Designing a nanobody against a bacterial UPF0033 protein

The target is a small bacterial UPF0033 domain-containing protein. Its sequence: MEAAVRIDTRGALCPMPILELAKAMRALAPGTLVELVSTDRGLEADLPAWCEATGNPLVRMERRERLYVGWVRKAG

The binder is a nanobody, numbered sequentially along its chain rather than by an antibody scheme. Its starting sequence: QLQLVESGGGLVQAGGSLRLSCTASGSANFMGWFRQGPGKEREFVAVINIRTGRTYYVDSVKGRFTISRDNAKNTLYLQMNSLKSEDTAVYYCAAFVFSPDVEEYWGKGTRVTVSS

Predicted starting complex, target first:
């Protein structure tokens, strides 16, 4: 899956990946697909929660060993 | 607006213990503790996911610090054991609210000084 914006937060602990995502989202047009990369296993629960709370759809989430990748669409 | 009031800081000898408290005026998605040592930038210490109870710690405090909360009192705690001189800092309570961005709320801080 290809995204227009990729945010790499490897090494950062919760809630820092979510804060970086939120900050980046402020500058993005509605419909933009964002890829968030993290090594924090808490992202599995935290990213869906943030998406639900803010209305930004979680399109997909993948886990690869210690890598957690989520694709989030900027809501309109 | 969410207000955060820290307490419990003080002077303690290395190897000692101290418990910090933070009373919040409302609810948040995450709450935690950050600290700023002399000449340093503010750094993450510990955070708790309020909904799930999951905790996160910076490696340097694992096994020594415990974050917890009392939901009835809307109070966050940081139990700090086996304190070291490098733990000397101003400790800030923080809260993070998802709506529709991330709102960050910070207390004024409580000073912890660890003497050798």
């Amino acid at each position: 899956m290809e995204a227009a914006v990729r945010i790499d937060t490897r090494g950062a602990l919760c809630p820092m990946p979510i804060l970086e995502l939120a900050k980046a989202m402020r500058a993005l047009a509605p419909g933009t697909l964002v890829e968030l990369v993290s090594t924090d296993r808490g992202l599995e629960a935290d990213l869906p929660a943030w998406c639900e709370a803010t209305g930004n759809p979680l399109v997909r989430m993948e886990r690869r060993e210690r890598l957690y990748v989520g694709w989030v669409r900027k809501a309109g | 607006q969410l207000q955060l009031v820290e307490s419990g800081g003080g002077l303690v000898q290395a190897g000692g213990s101290l418990r910090l408290s933070c009373t919040a005026s409302g609810s948040a998605n995450f709450m935690g503790w950050f600290r700023q040592g002399p000449g340093k930038e503010r750094e993450f210490v510990a955070v708790i996911n309020i909904r799930t109870g999951r905790t996160y710690y910076v490696d340097s405090v694992k096994g020594r610090f415990t974050i917890s909360r009392d939901n009835a009192k809307n109070t966050l705690y940081l139990q700090m054991n086996s304190l070291k001189s490098e733990d000397t800092a101003v400790y800030y309570c923080a809260a993070f609210v998802f709506s529709p961005d991330v709102e960050e709320y910070w207390g004024k801080g409580t000073r912890v000084t660890v003497s050798s």

The site on the target has two parts. One runs from loop residues L13, C14 and P15 into a helix carrying M16, I18, L19, A22 and R26. The other runs from D40 into a helix carrying R41, D46, A49, W50 and A53. All structures and outcomes here are computed rather than measured, so real binding may differ. Each design is made from the best one so far, called the parent.

The first design combines V47→I and F98→E. In the parent, V47 rests on target P15, and F98 lies against target I18, A49, W50 and A53. Once both changes are in the sequence, affinity is predicted to be lower. The binder can no longer be placed reliably on the target. A charge is probably costly on that nonpolar patch, though either change could be responsible.

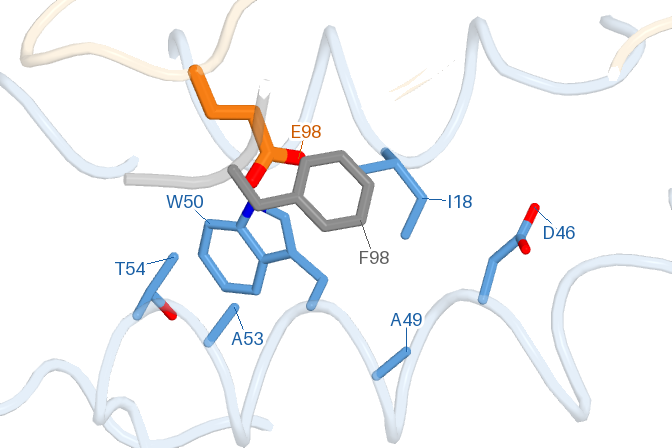
F98→E beside target I18, A49, W50 and A53, with the old side chain gray, the new one orange and the target's residues blue. Throughout, dashed lines are the polar contacts of just the one model drawn; the text counts only contacts that most of the models share.

Next come P100→D and E104→L. P100 only grazes target T54, while E104 leans on target L19. With these changes, the binder appears to bind less tightly in the prediction. No dependable complex emerges to show which matters.

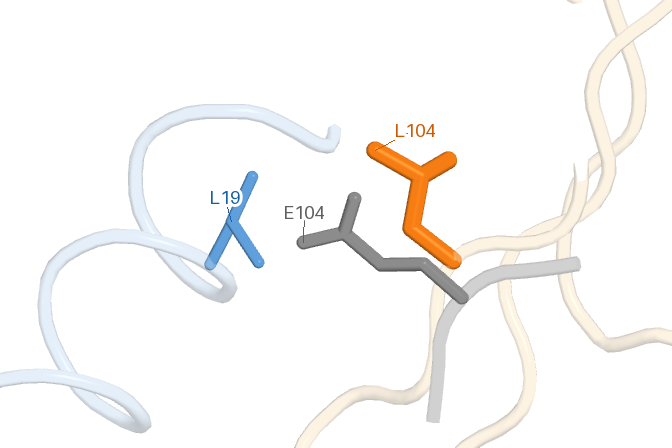
E104→L beside target L19.

Another design pairs R54→K with P100→Y. R54 lies against target R41, positive charge beside positive charge, and P100 is at the rim. Introduced into the parent, the pair produces a predicted loss in binding, and the arrangement becomes uncertain. Lysine keeps the like charge and tyrosine gives up proline's rigidity, but the cause is unresolved.

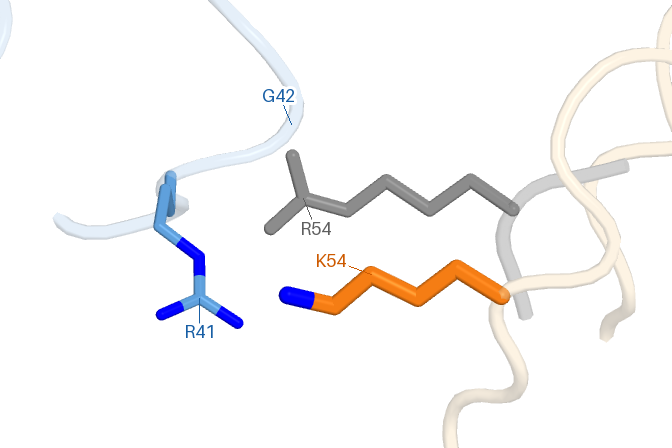
R54→K beside target R41 and G42.

F96→Y and E104→V alter residues that both touch target L19, with F96 also reaching target P15. With them, the computed affinity falls. The binder finds no clear position, so the added hydroxyl and the removed charge both remain suspects.

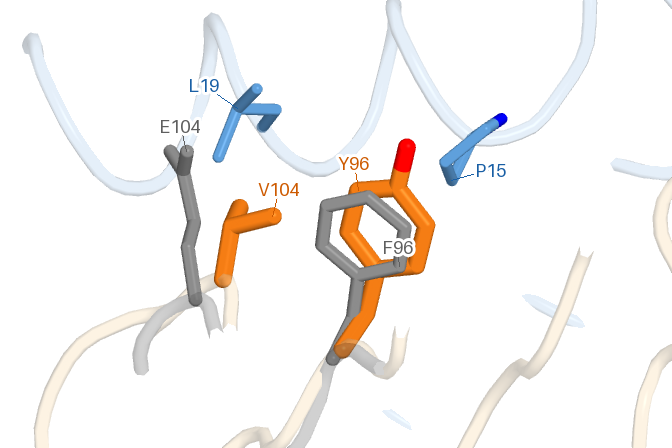
F96→Y and E104→V beside target P15 and L19.

F30→N replaces a ring that covers target C14, P15 and D46. Once it is in the sequence, affinity is expected to be lower. No convincing complex forms, which suggests that a small amide cannot replace the ring's broad surface.

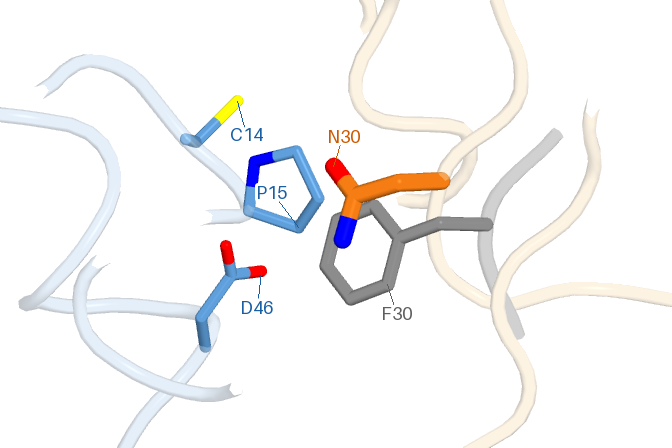
F30→N beside target C14, P15 and D46.

F98→V shrinks the side chain lying on target I18, A49, W50 and A53. With it, the modelled binder appears to hold the target less tightly, and its placement is unreliable. Valine is still nonpolar, so this patch probably needs the reach or flat face of a ring.

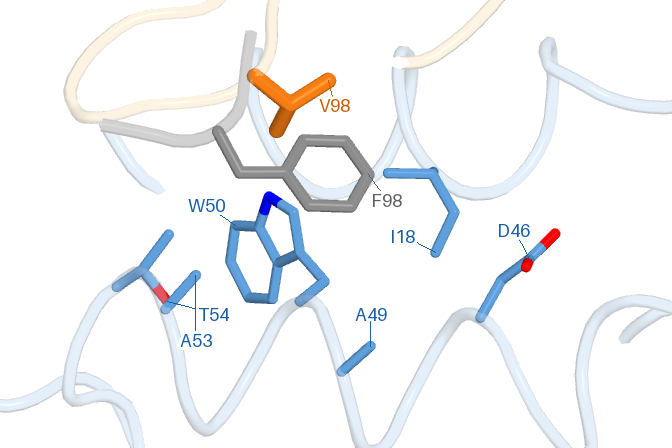
F98→V beside target I18, A49, W50 and A53.

F30→T puts a short, branched alcohol where the ring meets target C14, P15 and D46. In the parent, it produces a loss in predicted binding. As with asparagine, no clear complex results, and lost packing is the likely reason.

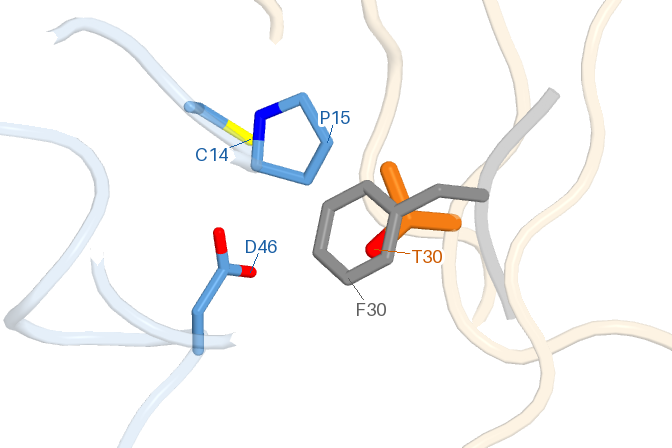
F30→T beside target C14, P15 and D46.

R54→Y and E104→A remove the positive charge next to target R41 and trim the side chain on target L19. With both, the predicted affinity falls. The structure is too uncertain to interpret, and one change could be masking the other's effect.

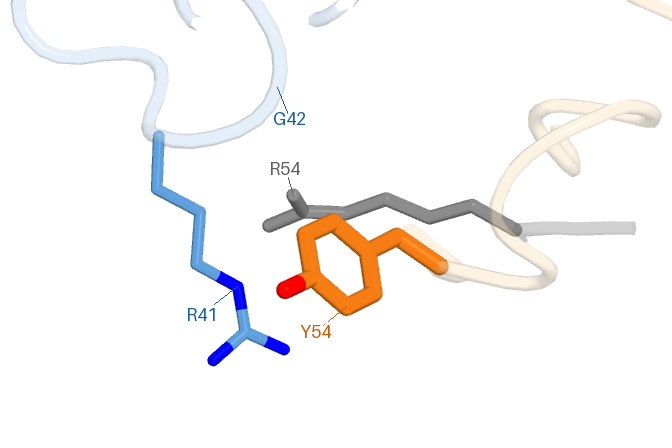
R54→Y beside target R41 and G42.

R51→W and D101→W add bulky rings. R51 just brushes target A45 and A49, while D101 forms a salt bridge with target R26. Once the tryptophans are in, the computed affinity is lower, with no settled position for the binder. Crowding or the missing salt bridge could explain it.

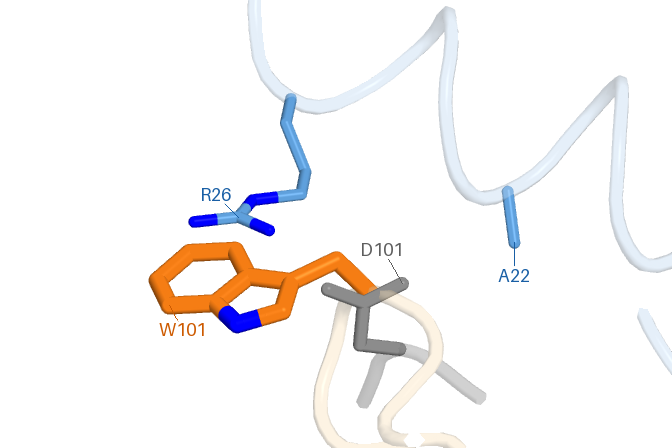
D101→W beside target A22 and R26.

V102→F enlarges a side chain that sits on target L19 and A22. With it, the binder is predicted to bind far more tightly. F102 keeps those contacts and extends to target P15, I18 and W50. Nearby, binder D101 gains a backbone hydrogen bond with target R26, while binder F96 and F98 let go of target L19 and I18, respectively. The ring probably fills a nonpolar space between the helices that valine could not span. This design becomes the parent.

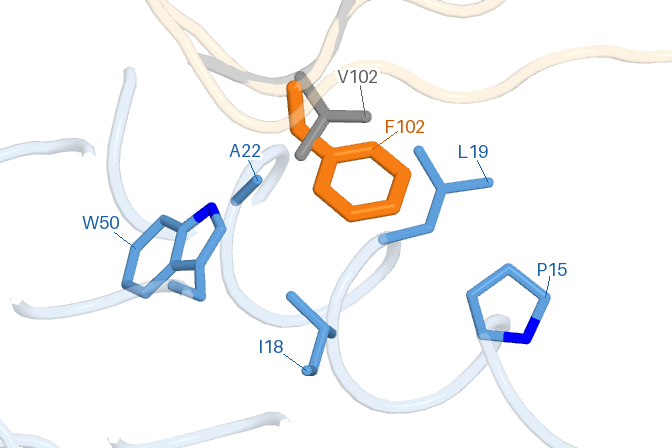
V102→F beside target P15, I18, L19, A22 and W50.

E104→I replaces a glutamate that, in this parent, touches target L19 and forms a salt bridge with target K23. The change produces a predicted loss in binding. Isoleucine still touches L19, but the bridge is gone. Binder F98 regains target I18, while binder F34 loses target M16 and F102 loses target P15. The negative charge seems useful here, consistent with the earlier designs that removed it.

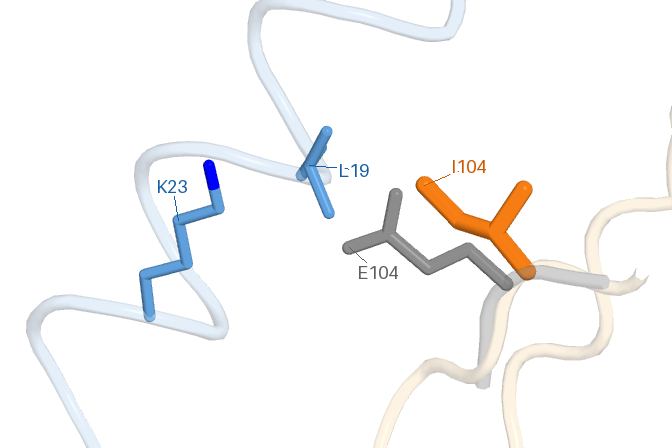
E104→I beside target L19 and K23.

F98→V and F102→Y come together. F98 now lies on target A49, W50 and A53, and F102 spans target P15, I18, L19, A22 and W50. With this pair, the modelled affinity falls sharply, and no trustworthy complex remains. Valine was already unfavorable alone, so any cost of burying tyrosine's hydroxyl cannot be separated out.

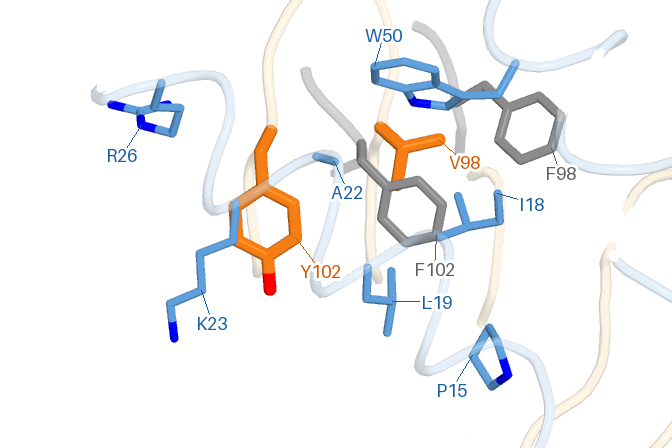
F102→Y and F98→V beside target P15, I18, L19, A22 and W50.

F96→L and F98→I exchange rings for branched chains, the first on target P15 and the second on target A49, W50 and A53. Once they are in the sequence, affinity is expected to be much lower. The binder has no well-defined position, again suggesting that nonpolar character needs a suitable shape too.

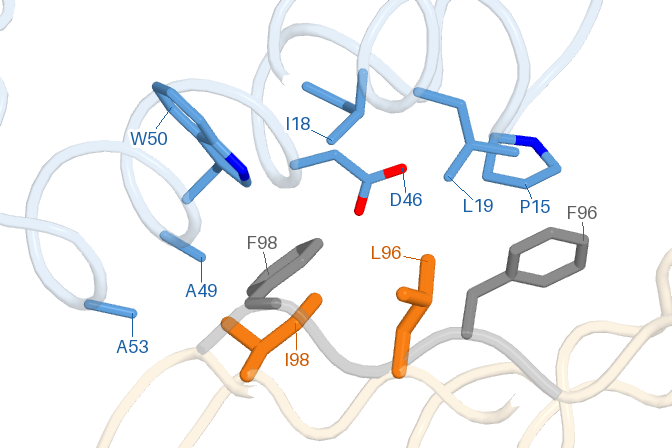
F98→I and F96→L beside target P15, I18, L19, A49, W50 and A53.

R54→L removes the charge near target R41, and its partner F98→V shortens the residue on target A49, W50 and A53. With both, the binder appears to bind far less tightly in the prediction and cannot be docked with confidence. Any relief from repulsion apparently fails to make up for the missing ring.

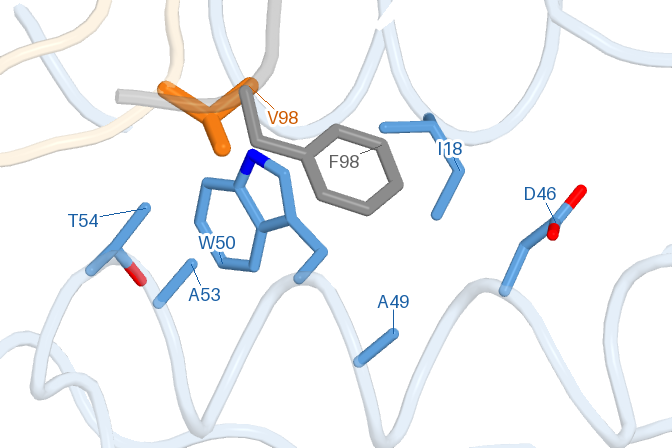
F98→V beside target A49, W50 and A53.

The next design carries F30→H and E104→P. F30 covers target C14, P15 and D46, and E104 meets target L19 and K23. Introduced into the parent, they produce a loss in computed binding. H30 stays on C14 and P15 and hydrogen bonds to D46, but binder N49 loses its own bond to that aspartate. P104 keeps the L19 contact without the K23 salt bridge. Either loss may contribute.

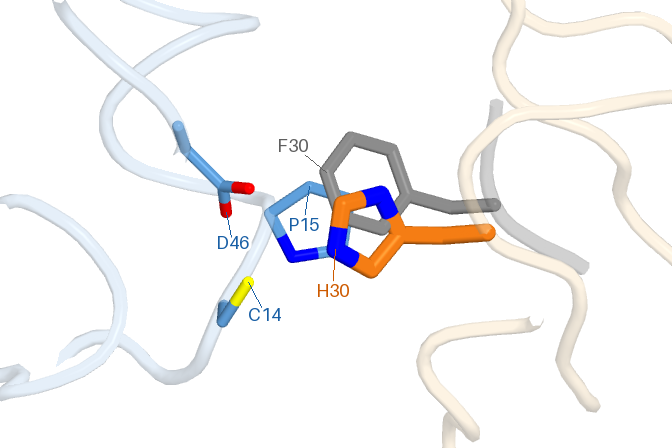
F30→H beside target C14, P15 and D46.

F30→Y and Y56→L alter residues that both touch target C14, with F30 also on target P15 and D46. With them, the predicted affinity rises. Y30 keeps the ring's contacts and adds a hydrogen bond to D46 without displacing binder N49, and L56 still touches C14. Among other shifts, binder R54 gains a salt bridge with target D40. Packing plus a new hydrogen bond is a plausible explanation, though neither change is tested alone. Both pass into the new parent.

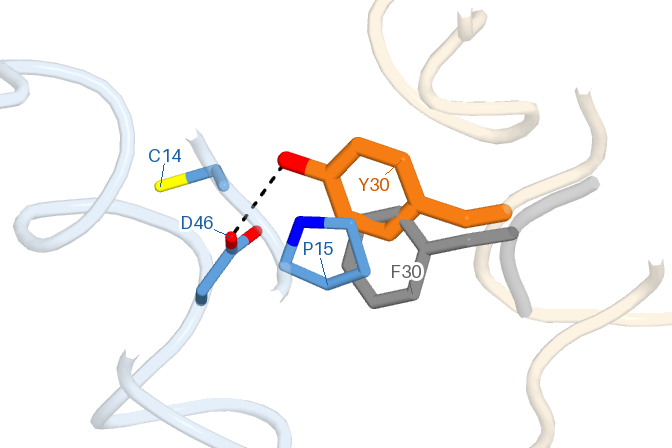
F30→Y beside target C14, P15 and D46.

R54→Y is now paired with S99→T. R54 bridges to target D40 but presses against the like charge of target R41, while S99 skims target A53. Once both changes are in, affinity is predicted to be higher. Y54 hydrogen bonds to D40 and lies along target D40, R41 and G42, and T99 makes a backbone hydrogen bond with target W50 as binder D101 loses one. Tyrosine may help by keeping a polar link without the repulsion. It fared worse alongside E104→A in an earlier parent, however, so the credit belongs to the pair, and both are kept.

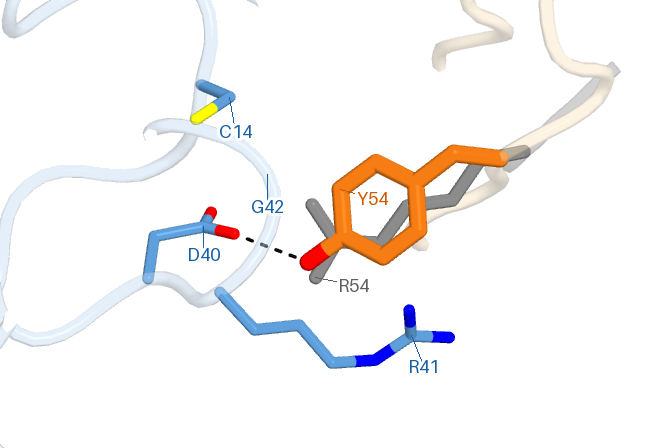
R54→Y beside target C14, D40, R41 and G42.

This design is the best overall. It carries F30→Y, R54→Y, Y56→L, S99→T and V102→F, and is predicted to bind far better than the start, with a confidently modelled interface. Its sequence: QLQLVESGGGLVQAGGSLRLSCTASGSANYMGWFRQGPGKEREFVAVINIRTGYTLYVDSVKGRFTISRDNAKNTLYLQMNSLKSEDTAVYYCAAFVFTPDFEEYWGKGTRVTVSS

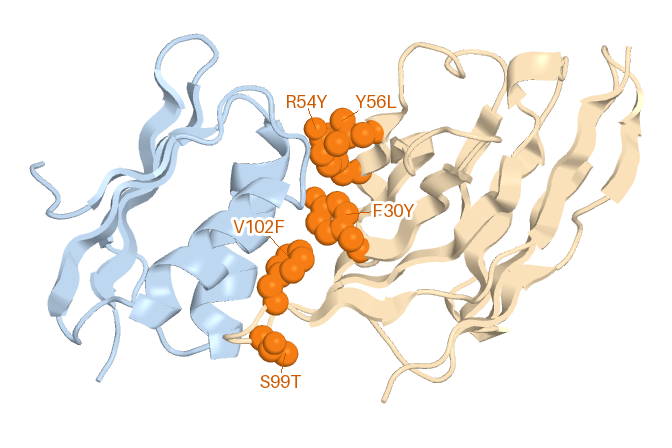
The whole final complex, with the target pale blue, the binder pale orange and side chains that differ from the start as orange spheres.

The predictions favor a binder with an aromatic core: F96, F98 and F102 covering the nonpolar surface of target P15, M16, I18, L19 and W50. The evidence is clearest for phenylalanine at 98 and 102. Binder position 30 favors a large ring over target C14 and P15, and tyrosine there joins binder N49 in bonding to target D46. At the edges, paired changes support a neutral, hydrogen-bonding ring at 54 near target D40 and R41, leucine at 56 against target L13 and C14, and threonine at 99. The predictions argue against small polar residues at 30, against trading the ring at 98 for a branched or charged side chain, and against giving up the glutamate at 104.